Scientist: The target is UPF0342 protein OB1136 from Oceanobacillus iheyensis: MANTLDVANNLEQALRESDEFKSLKEAYEAVMGEPTAKQMFENFRDTQLSLQEKQMQGIEITEEEVEKARQVVETVQQHEGISKLMEEEQRLNNLINEISQIITKPLEDLYGTAEQN

The starting antibody Fv, numbered sequentially along each chain, is: VH: QVQLVQSGAEVKKPGASVKVSCKAFGYTFTDNNIHWVRQAPGQGLEWVGWIYIDIGITNYAQKFQGRVTMTRDTSISTAYMELSRLRSDDTAVYYCARDNGRYFGVKNLDYWGQGTMVTVSS VL: DIQMTQSPSSVSASVGDRVTIACRASQSIKRQLNWYQQRPGKAPQLLIYAAKYLQSGVPSRFSGSGSGTDFTLTINSLQPEDFATYYCQQSFSDSVTFGGGTKLEIK

Structure prediction before any mutation:
């Protein structure tokens, strides 16, 4: 049997060379190379992380905080470069989810629906 | 594998309420929001609203504001939609669907329940 | 609300044909447009998101294009299993809306 880690390293390289990753990298570099876009994207990321952190700590998220977060999302959705970066992130995430499903299939086959609970 | 399983068909009289459930499997329920979409017989898709699962805040289509309530019980990974003051034109299949995005939602509905037929007969 | 207009409302085509379905938004939605396939008696399935990206598991004969207000879904080399109704949906507004649907019938 081929070494599992050797095959995994080949997968890493294939991912780096994929259209999905190249497009994401290009979109990321475009946003990070423009100061206004960079700050808008960082504000969006910080808003998401703040809400995630509150959820993990059991701190209540208010309706006012949700409304402000929605306004931040609306702002970045209207920015051409940032919206493209968000789209490419979704695209790459979908690929990674496909790979994860393939990798975990032997375990799913062994345990069946119990793993889904 | 991600799956949404909905409660069974309902027959209601005008003026009654219906509550449809949607149980999620195969992912962390609080990571994604849930939308409700209906389809009258022979008609197209109509968005009813969505619920932020982790914080319980909702956004409803204006047409349903005041008649729809969306809730969830995270302990059993289940979302609910309740529609009150039913009319005959509320007869439809009601779908729940997962929003692929987290927190803010990207409104890409990647997994759908099997649908719940709600019949409102006079 | 953003109105989504699909055309044609129905189309008949043969296996192997190329079919194009149009969707128009009442205002610019950038690239925030999704396409769904609904086979008879089944729930809809996401085909395309962000106007042009294929959802996982969707055959490469499907493609999407457009931005702003005008969008198209193209099916190259139509197959028998593509007999379904297709819906566009804007993801730009907090108030989601769908197009009226295009029923694809195979001759």
């Amino acid at each position: 049997m081929a070494n599992t880690l050797d095959v995994a390293n080949n997968l890493e390289q294939a991912l780096r060379e994929s259209d999905e990753f190249k497009s994401l990298k290009e979109a990321y570099e475009a946003v990070m190379g423009e100061p206004t876009a960079k700050q808008m994207f960082e504000n969006f990321r910080d808003t998401q992380l703040s809400l995630q952190e509150k959820q993990m700590q059991g701190i209540e998220i208010t309706e006012e905080e949700v409304e402000k977060a929605r306004q931040v999302v609306e702002t970045v959705q209207q920015h051409e470069g940032i919206s493209k970066l968000m789209e490419e992130e979704q695209r790459l995430n979908n690929l990674i989810n496909e790979i994860s499903q393939i990798i975990t299939k032997p375990l799913e086959d062994l345990y069946g629906t119990a793993e889904q609970n | 594998q991600v799956q949404l399983v909905q409660s069974g068909a309902e027959v209601k009289k005008p003026g009654a309420s219906v509550k449809v459930s949607c149980k999620a499997f195969g992912y962390t329920f609080t990571d994604n929001n849930i939308h409700w979409v209906r389809q009258a017989p022979g008609q197209g898709l109509e968005w009813v609203g969505w619920i932020y699962i982790d914080i319980g805040i909702t956004n409803y289509a204006q047409k349903f504001q005041g008649r729809v309530t969306m809730t969830r019980d995270t302990s059993i990974s289940t979302a609910y939609m309740e529609l009150s003051r039913l009319r005959s034109d509320d007869t439809a299949v009601y779908y729940c669907a997962r929003d692929n995005g987290r927190y803010f939602g990207v409104k890409n509905l990647d997994y759908w329940g099997q649908g719940t037929m709600v019949t409102v007969s006079s | 609300d953003i109105q989504m207009t699909q055309s044609p409302s129905s189309v008949s085509a043969s296996v192997g044909d190329r079919v194009t379905i149009a969707c128009r938004a009442s205002q610019s939605i950038k690239r925030q447009l999704n396409w769904y396939q609904q086979r008879p008696g089944k729930a809809p399935q996401l085909l395309i998101y962000a106007a042009k990206y294929l959802q996982s598991g969707v055959p490469s004969r499907f493609s999407g294009s457009g931005s702003g207000t005008d969008f198209t879904l193209t099916i190259n080399s139509l197959q028998p299993e593509d007999f379904a109704t297709y819906y566009c949906q804007q993801s730009f507004s907090d108030s989601v809306t769908f197009g009226g649907g295009t029923k694809l019938e195979i001759k």

Colleague: All the structures and binding effects here come from computation, not measurement.

Scientist: The first design is heavy-chain D31->F + light-chain F92->L. The aspartate has no steady contact, while the light-chain phenylalanine rests on target Q78. How well does it bind?

Colleague: Probably less well than before, so the start remains the parent sequence. The antibody's placement is too uncertain to explain why.

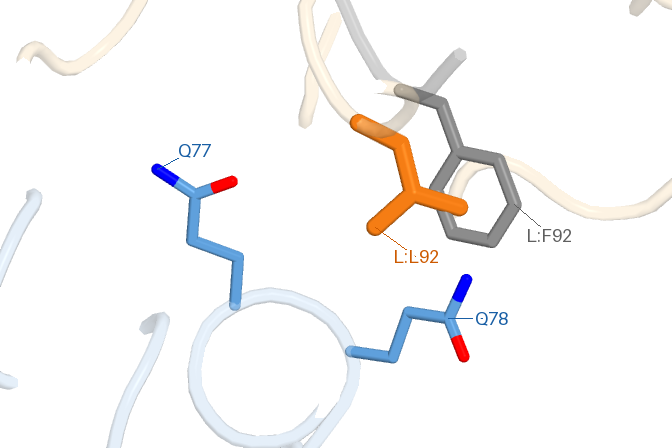
Light-chain F92->L is shown near target Q77 and Q78, with the old side chain gray, the new one orange and target residues blue. Here and below, any dashes link polar atoms that lie close in one sampled model; the text goes by what most predictions agree on, which may be fewer bonds.

Scientist: Light-chain R31 forms salt bridges with target E80 and E87, and light-chain A50 touches that same E87. Tighter or looser binding after R31->N + A50->R?

Colleague: Neither, really, in the prediction, so the parent sequence stays. In a shifted pose, the asparagine hydrogen-bonds to target E80, while the new arginine lies against target S83 and K84 and pairs with E87. One arginine may be standing in for the other.

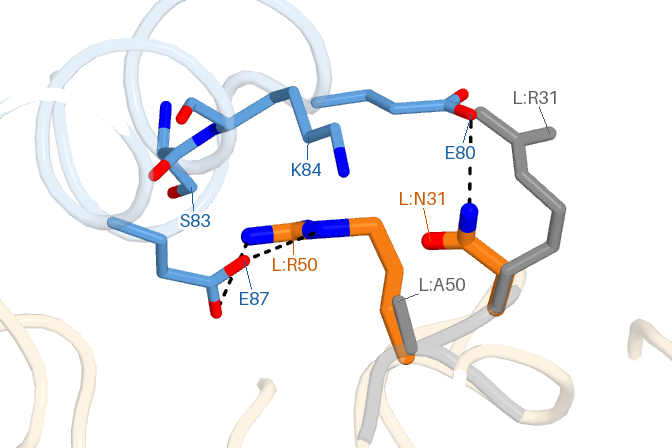
Light-chain R31->N + A50->R is shown with target E80, S83, K84 and E87, the old binder overlaid on the new pose.

Scientist: Heavy-chain I57 touches target V66, and heavy-chain F104 sits against target F44, Q48, A69 and V73. Does the I57->R + F104->I design still hold on as well?

Colleague: Yes, and it is predicted to hold even better, becoming the parent sequence. The pose shifts, with the arginine keeping target V66 and adding salt bridges to E63 and E67, though near the positive R70. The new isoleucine touches target R70. Matching that acidic helical patch plausibly helps, but neither mutation is isolated.

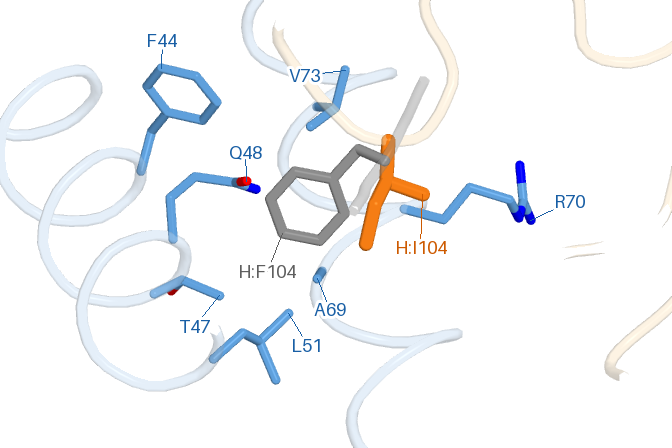
Heavy-chain F104->I is shown among target F44, Q48, A69, R70 and V73.

Scientist: Heavy-chain D54 hydrogen-bonds to target Q55, while light-chain Y53 bonds to target E88 and leans on R91. Is heavy-chain D54->H + light-chain Y53->R worse at binding than the parent sequence?

Colleague: Yes, it is predicted to be far worse, and is dropped. No reliable arrangement emerges, so blaming the loss of those hydrogen bonds is only a guess.

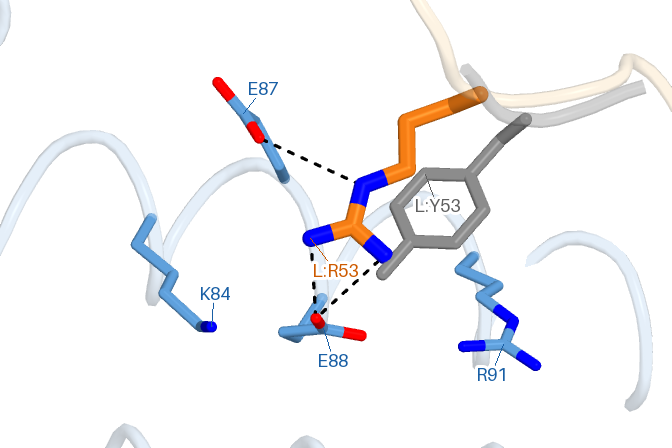
Light-chain Y53->R is shown beside target K84, E87, E88 and R91.

Scientist: Heavy-chain Y103 nestles against target F44, Q48 and M86 and hydrogen-bonds to E89. Light-chain Y53 still meets target E88 and R91. Is heavy-chain Y103->F + light-chain Y53->L a stronger binder?

Colleague: No, it is computed to be much weaker, and the parent sequence stands. Both mutations remove a hydrogen-bonding hydroxyl, which may matter, but there is no trustworthy structure to confirm it.

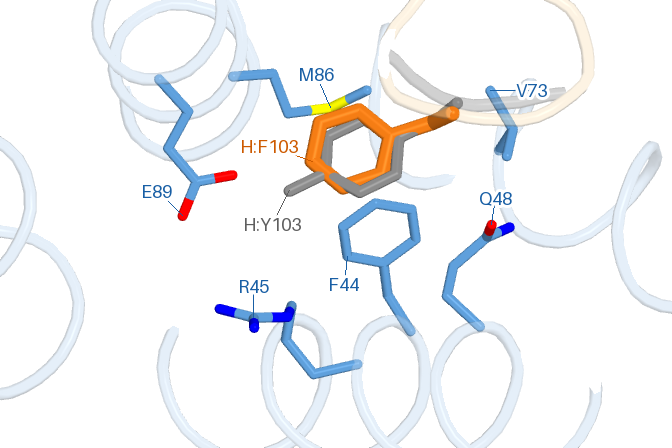
Heavy-chain Y103->F is shown with target F44, Q48, M86 and E89.

Scientist: Heavy-chain D31 still lacks a steady partner, and heavy-chain I104 touches target R70. After D31->F + I104->F, how well does the antibody bind?

Colleague: Probably far better than before, and this becomes the parent sequence. Heavy-chain F31 covers target Q55 and M56. The restored heavy-chain F104 contacts target V66, A69 and R70, and its backbone bonds to Q48. The rings may bury more surface, though their shares of the gain cannot be separated.

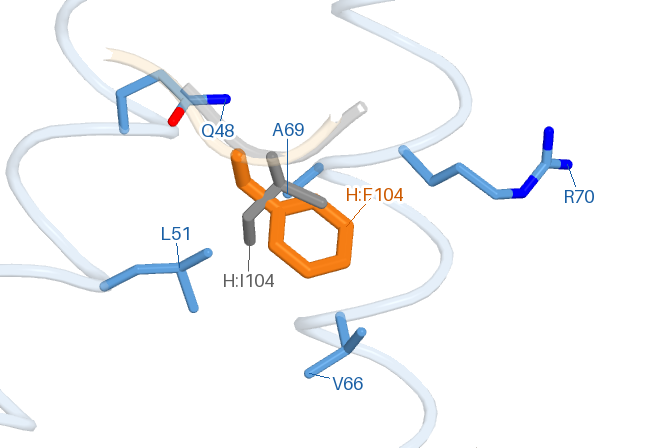
Heavy-chain I104->F is shown among target Q48, L51, V66, A69 and R70.

Scientist: Next is heavy-chain F104->L + light-chain D94->Q, replacing that restored ring and an aspartate that pairs with target R70 near E74. Tighter or looser?

Colleague: Much looser, by prediction, so neither mutation is kept. The modelled complex is too doubtful to interpret, although a neutral glutamine cannot preserve a salt bridge.

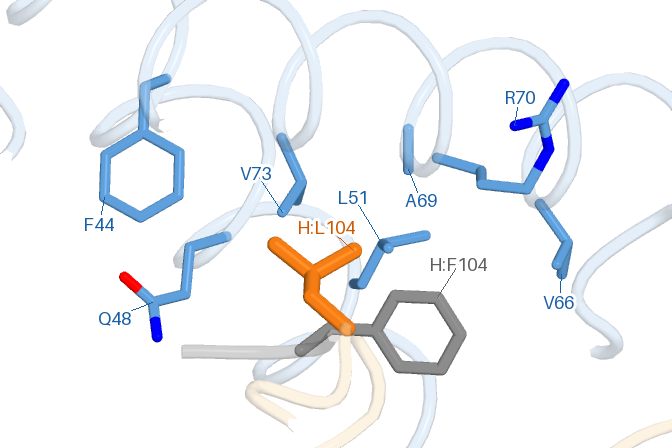
Heavy-chain F104->L is shown with target F44, Q48, L51, V66, A69, R70 and V73.

Scientist: Heavy-chain D54, in CDR-H2, now only grazes target Q55 and I61. Does the D54->Y design hold on as well as before?

Colleague: Yes, and even better in the prediction, making it the parent sequence. The tyrosine hydrogen-bonds to the backbone of target K54 and I59 and lies across Q55, G58, I59 and I61. This lone mutation earns the credit, probably because its ring fills space where a target helix gives way to a loop with accessible backbone.

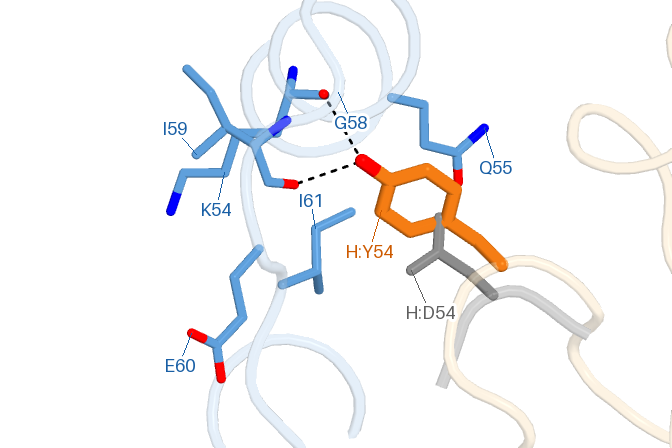
Heavy-chain D54->Y is shown beside target K54, Q55, G58, I59 and I61.

Scientist: In CDR-H3, heavy-chain Y103 touches target F44, Q48 and M86, and heavy-chain F104 rests against target L51, V66, A69 and R70. Is Y103->L + F104->L worse at binding?

Colleague: Yes, it is predicted to be worse, and is set aside. Heavy-chain L103 meets target Q48, L51, Q52 and Q55 instead, and heavy-chain L104 keeps only target A69. Leaving the hydrophobic patch at target F44 and M86 may be part of the cost.

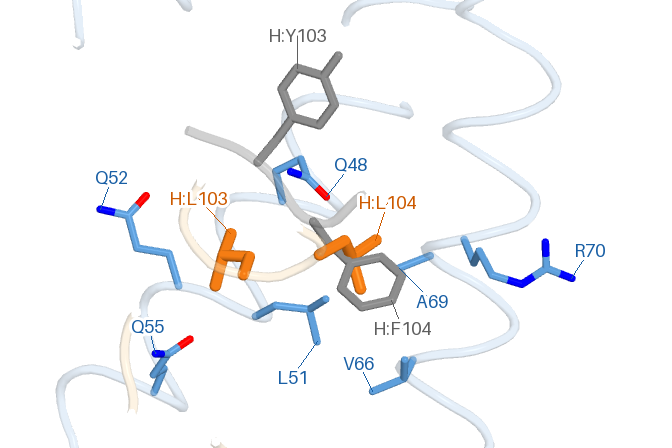
Heavy-chain Y103->L + F104->L is shown with target Q48, L51, Q52, Q55 and A69.

Scientist: Heavy-chain R57 pairs with target E63 and E67, and light-chain A50 sits against target E87. Is heavy-chain R57->H + light-chain A50->K a stronger binder?

Colleague: No, its predicted binding is far weaker, so the parent sequence stays. Without a dependable pose, the reasons are speculative: a mostly neutral histidine may lose the salt bridges, or lysine may crowd the alanine's site.

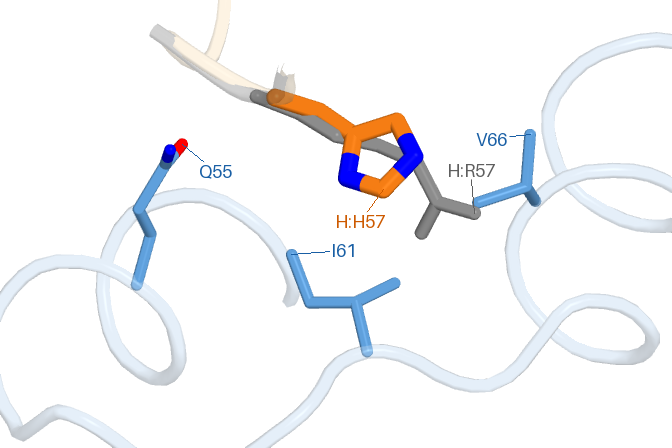
Heavy-chain R57->H is shown with target Q55, I61 and V66, the old binder overlaid on the new pose.

Scientist: Heavy-chain F31->T + R57->I replaces the ring on target Q55 and M56, along with that same arginine. How well does this design bind?

Colleague: Probably far less well, and it is discarded. The pose moves, and the threonine only brushes target Q55. The isoleucine touches target E63 and V66 but offers no charge. Lost packing and lost salt bridges could both contribute.

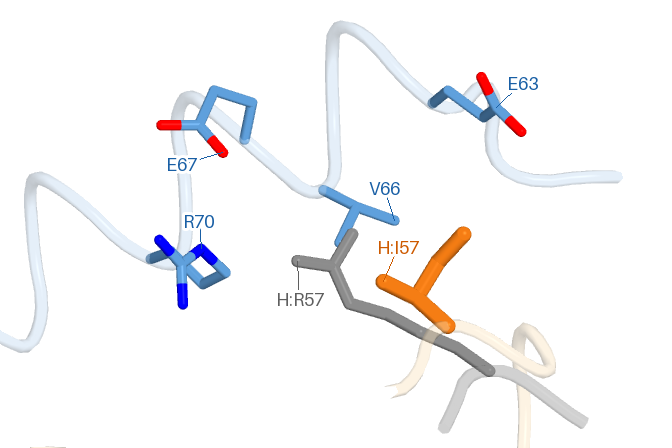
Heavy-chain R57->I is shown near target E63, V66, E67 and R70.

Scientist: In CDR-L3, light-chain F92 lies against target Q77 and bonds to it through its backbone, while light-chain D94 pairs with target R70. Tighter or looser after F92->T + D94->Y?

Colleague: Looser, as modelled, so the parent sequence is unchanged. The threonine finds no lasting contact, and the tyrosine merely skims target R70 and E74. This loop seems to give up both packing and charge pairing for little in return.

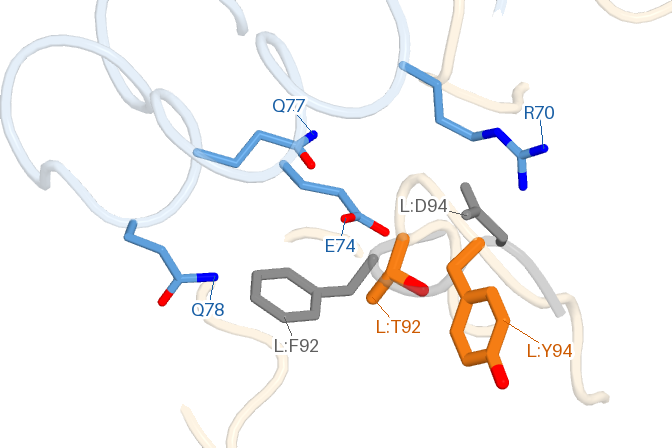
Light-chain F92->T + D94->Y is shown with target R70, E74, Q77 and Q78.

Scientist: Heavy-chain R102 touches target E89 and N93, and its backbone hydrogen-bonds to target Q52 and Q90. Does the R102->Q design still hold on as well?

Colleague: Yes, about as well in the prediction, though it is not carried forward. The glutamine bonds to the backbone of target E89 and Q90 and rests on Q90 and N93. A long polar side chain apparently serves here without a positive charge.

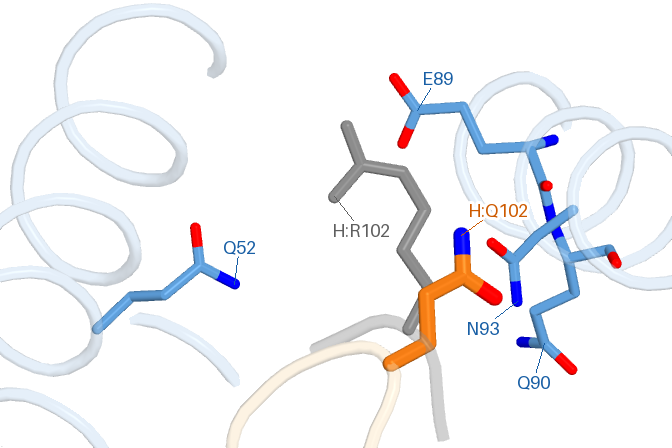
Heavy-chain R102->Q is shown beside target Q52, E89, Q90 and N93.

Scientist: Heavy-chain Y54 lies along the target loop around I59, and heavy-chain Y103 meets target F44, Q48 and M86. Is Y54->N + Y103->L worse at binding than the parent sequence?

Colleague: Yes, it is computed to be far worse, so both tyrosines stay. The asparagine scarcely reaches target Q55 and I61, and the leucine touches only target L51. Heavy-chain R57 also loses its salt bridge to target E63. The smaller side chains probably cannot span what the rings cover.

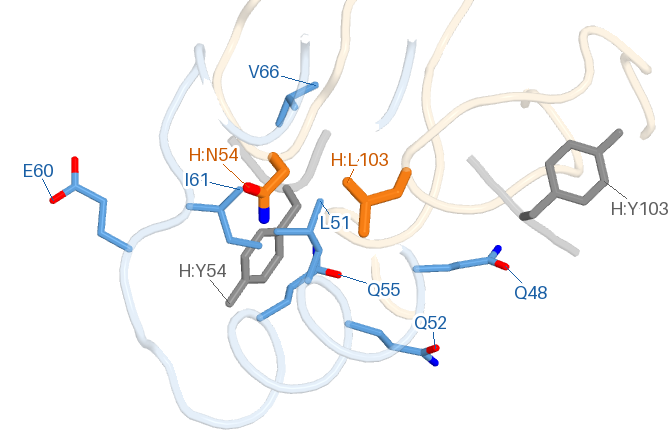
Heavy-chain Y54->N + Y103->L is shown with target Q48, L51, Q55 and I61.

Scientist: Heavy-chain F104 contacts target L51, V66, A69 and R70, and its backbone bonds to target Q48. Does F104->L alone make a stronger binder?

Colleague: No, it is expected to bind about as well, and the parent sequence stays. The leucine loses the packing but keeps the backbone bond, so the ring seems dispensable. That points to light-chain D94->Q and heavy-chain Y103->L as the likelier causes of the earlier losses alongside this mutation, although effects need not add up.

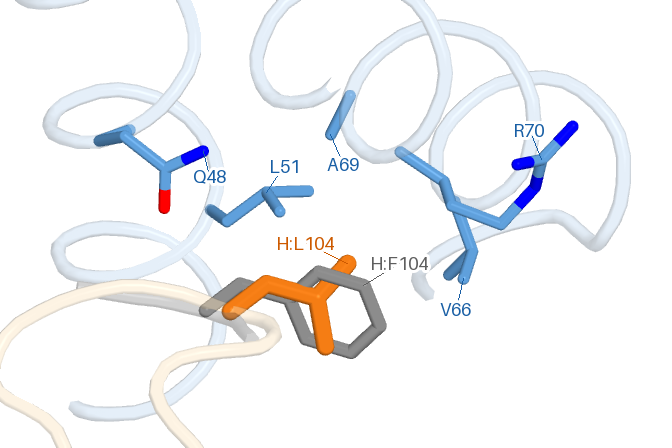
Heavy-chain F104->L is shown among target Q48, L51, V66, A69 and R70.

Scientist: Which design is best overall?

Colleague: The one carrying heavy-chain D31->F + D54->Y + I57->R, with heavy-chain F104 restored and the light chain unchanged. It is predicted to bind far better than the start, with a confidently modelled interface. Its sequence is: VH: QVQLVQSGAEVKKPGASVKVSCKAFGYTFTFNNIHWVRQAPGQGLEWVGWIYIYIGRTNYAQKFQGRVTMTRDTSISTAYMELSRLRSDDTAVYYCARDNGRYFGVKNLDYWGQGTMVTVSS VL: DIQMTQSPSSVSASVGDRVTIACRASQSIKRQLNWYQQRPGKAPQLLIYAAKYLQSGVPSRFSGSGSGTDFTLTINSLQPEDFATYYCQQSFSDSVTFGGGTKLEIK

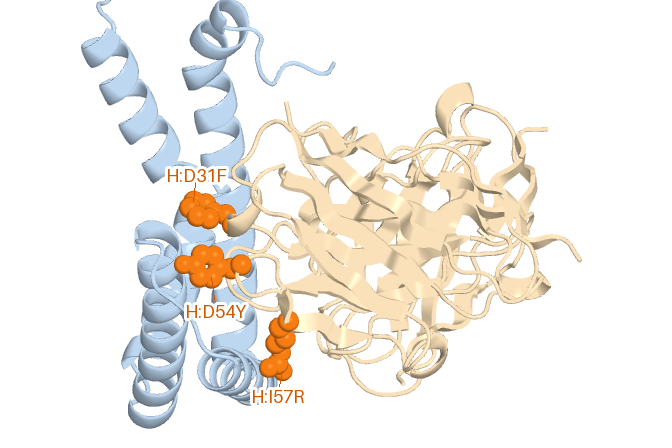
The whole final complex is shown with the target pale blue, the binder pale orange and side chains that differ from the start as orange spheres.

Scientist: So what does this target want from a binder?

Colleague: The predictions most clearly favor tyrosine at heavy-chain 54, supplying a ring and hydrogen bonds to the target loop around I59. From paired mutations, they also favor arginine at heavy-chain 57 facing target E63 and E67, and tyrosine at heavy-chain 103 against target F44 and M86. Phenylalanine at heavy-chain 31 appears to suit target Q55 and M56, though it also features in a losing design.

On the light chain, they favor keeping D94 opposite target R70, F92 by target Q77, and Y53 by target E88 and R91, again on paired evidence. Heavy-chain 102 tolerates glutamine and 104 tolerates leucine. Elsewhere, the predictions argue against shrinking the contacting aromatic side chains or removing salt bridges without a replacement.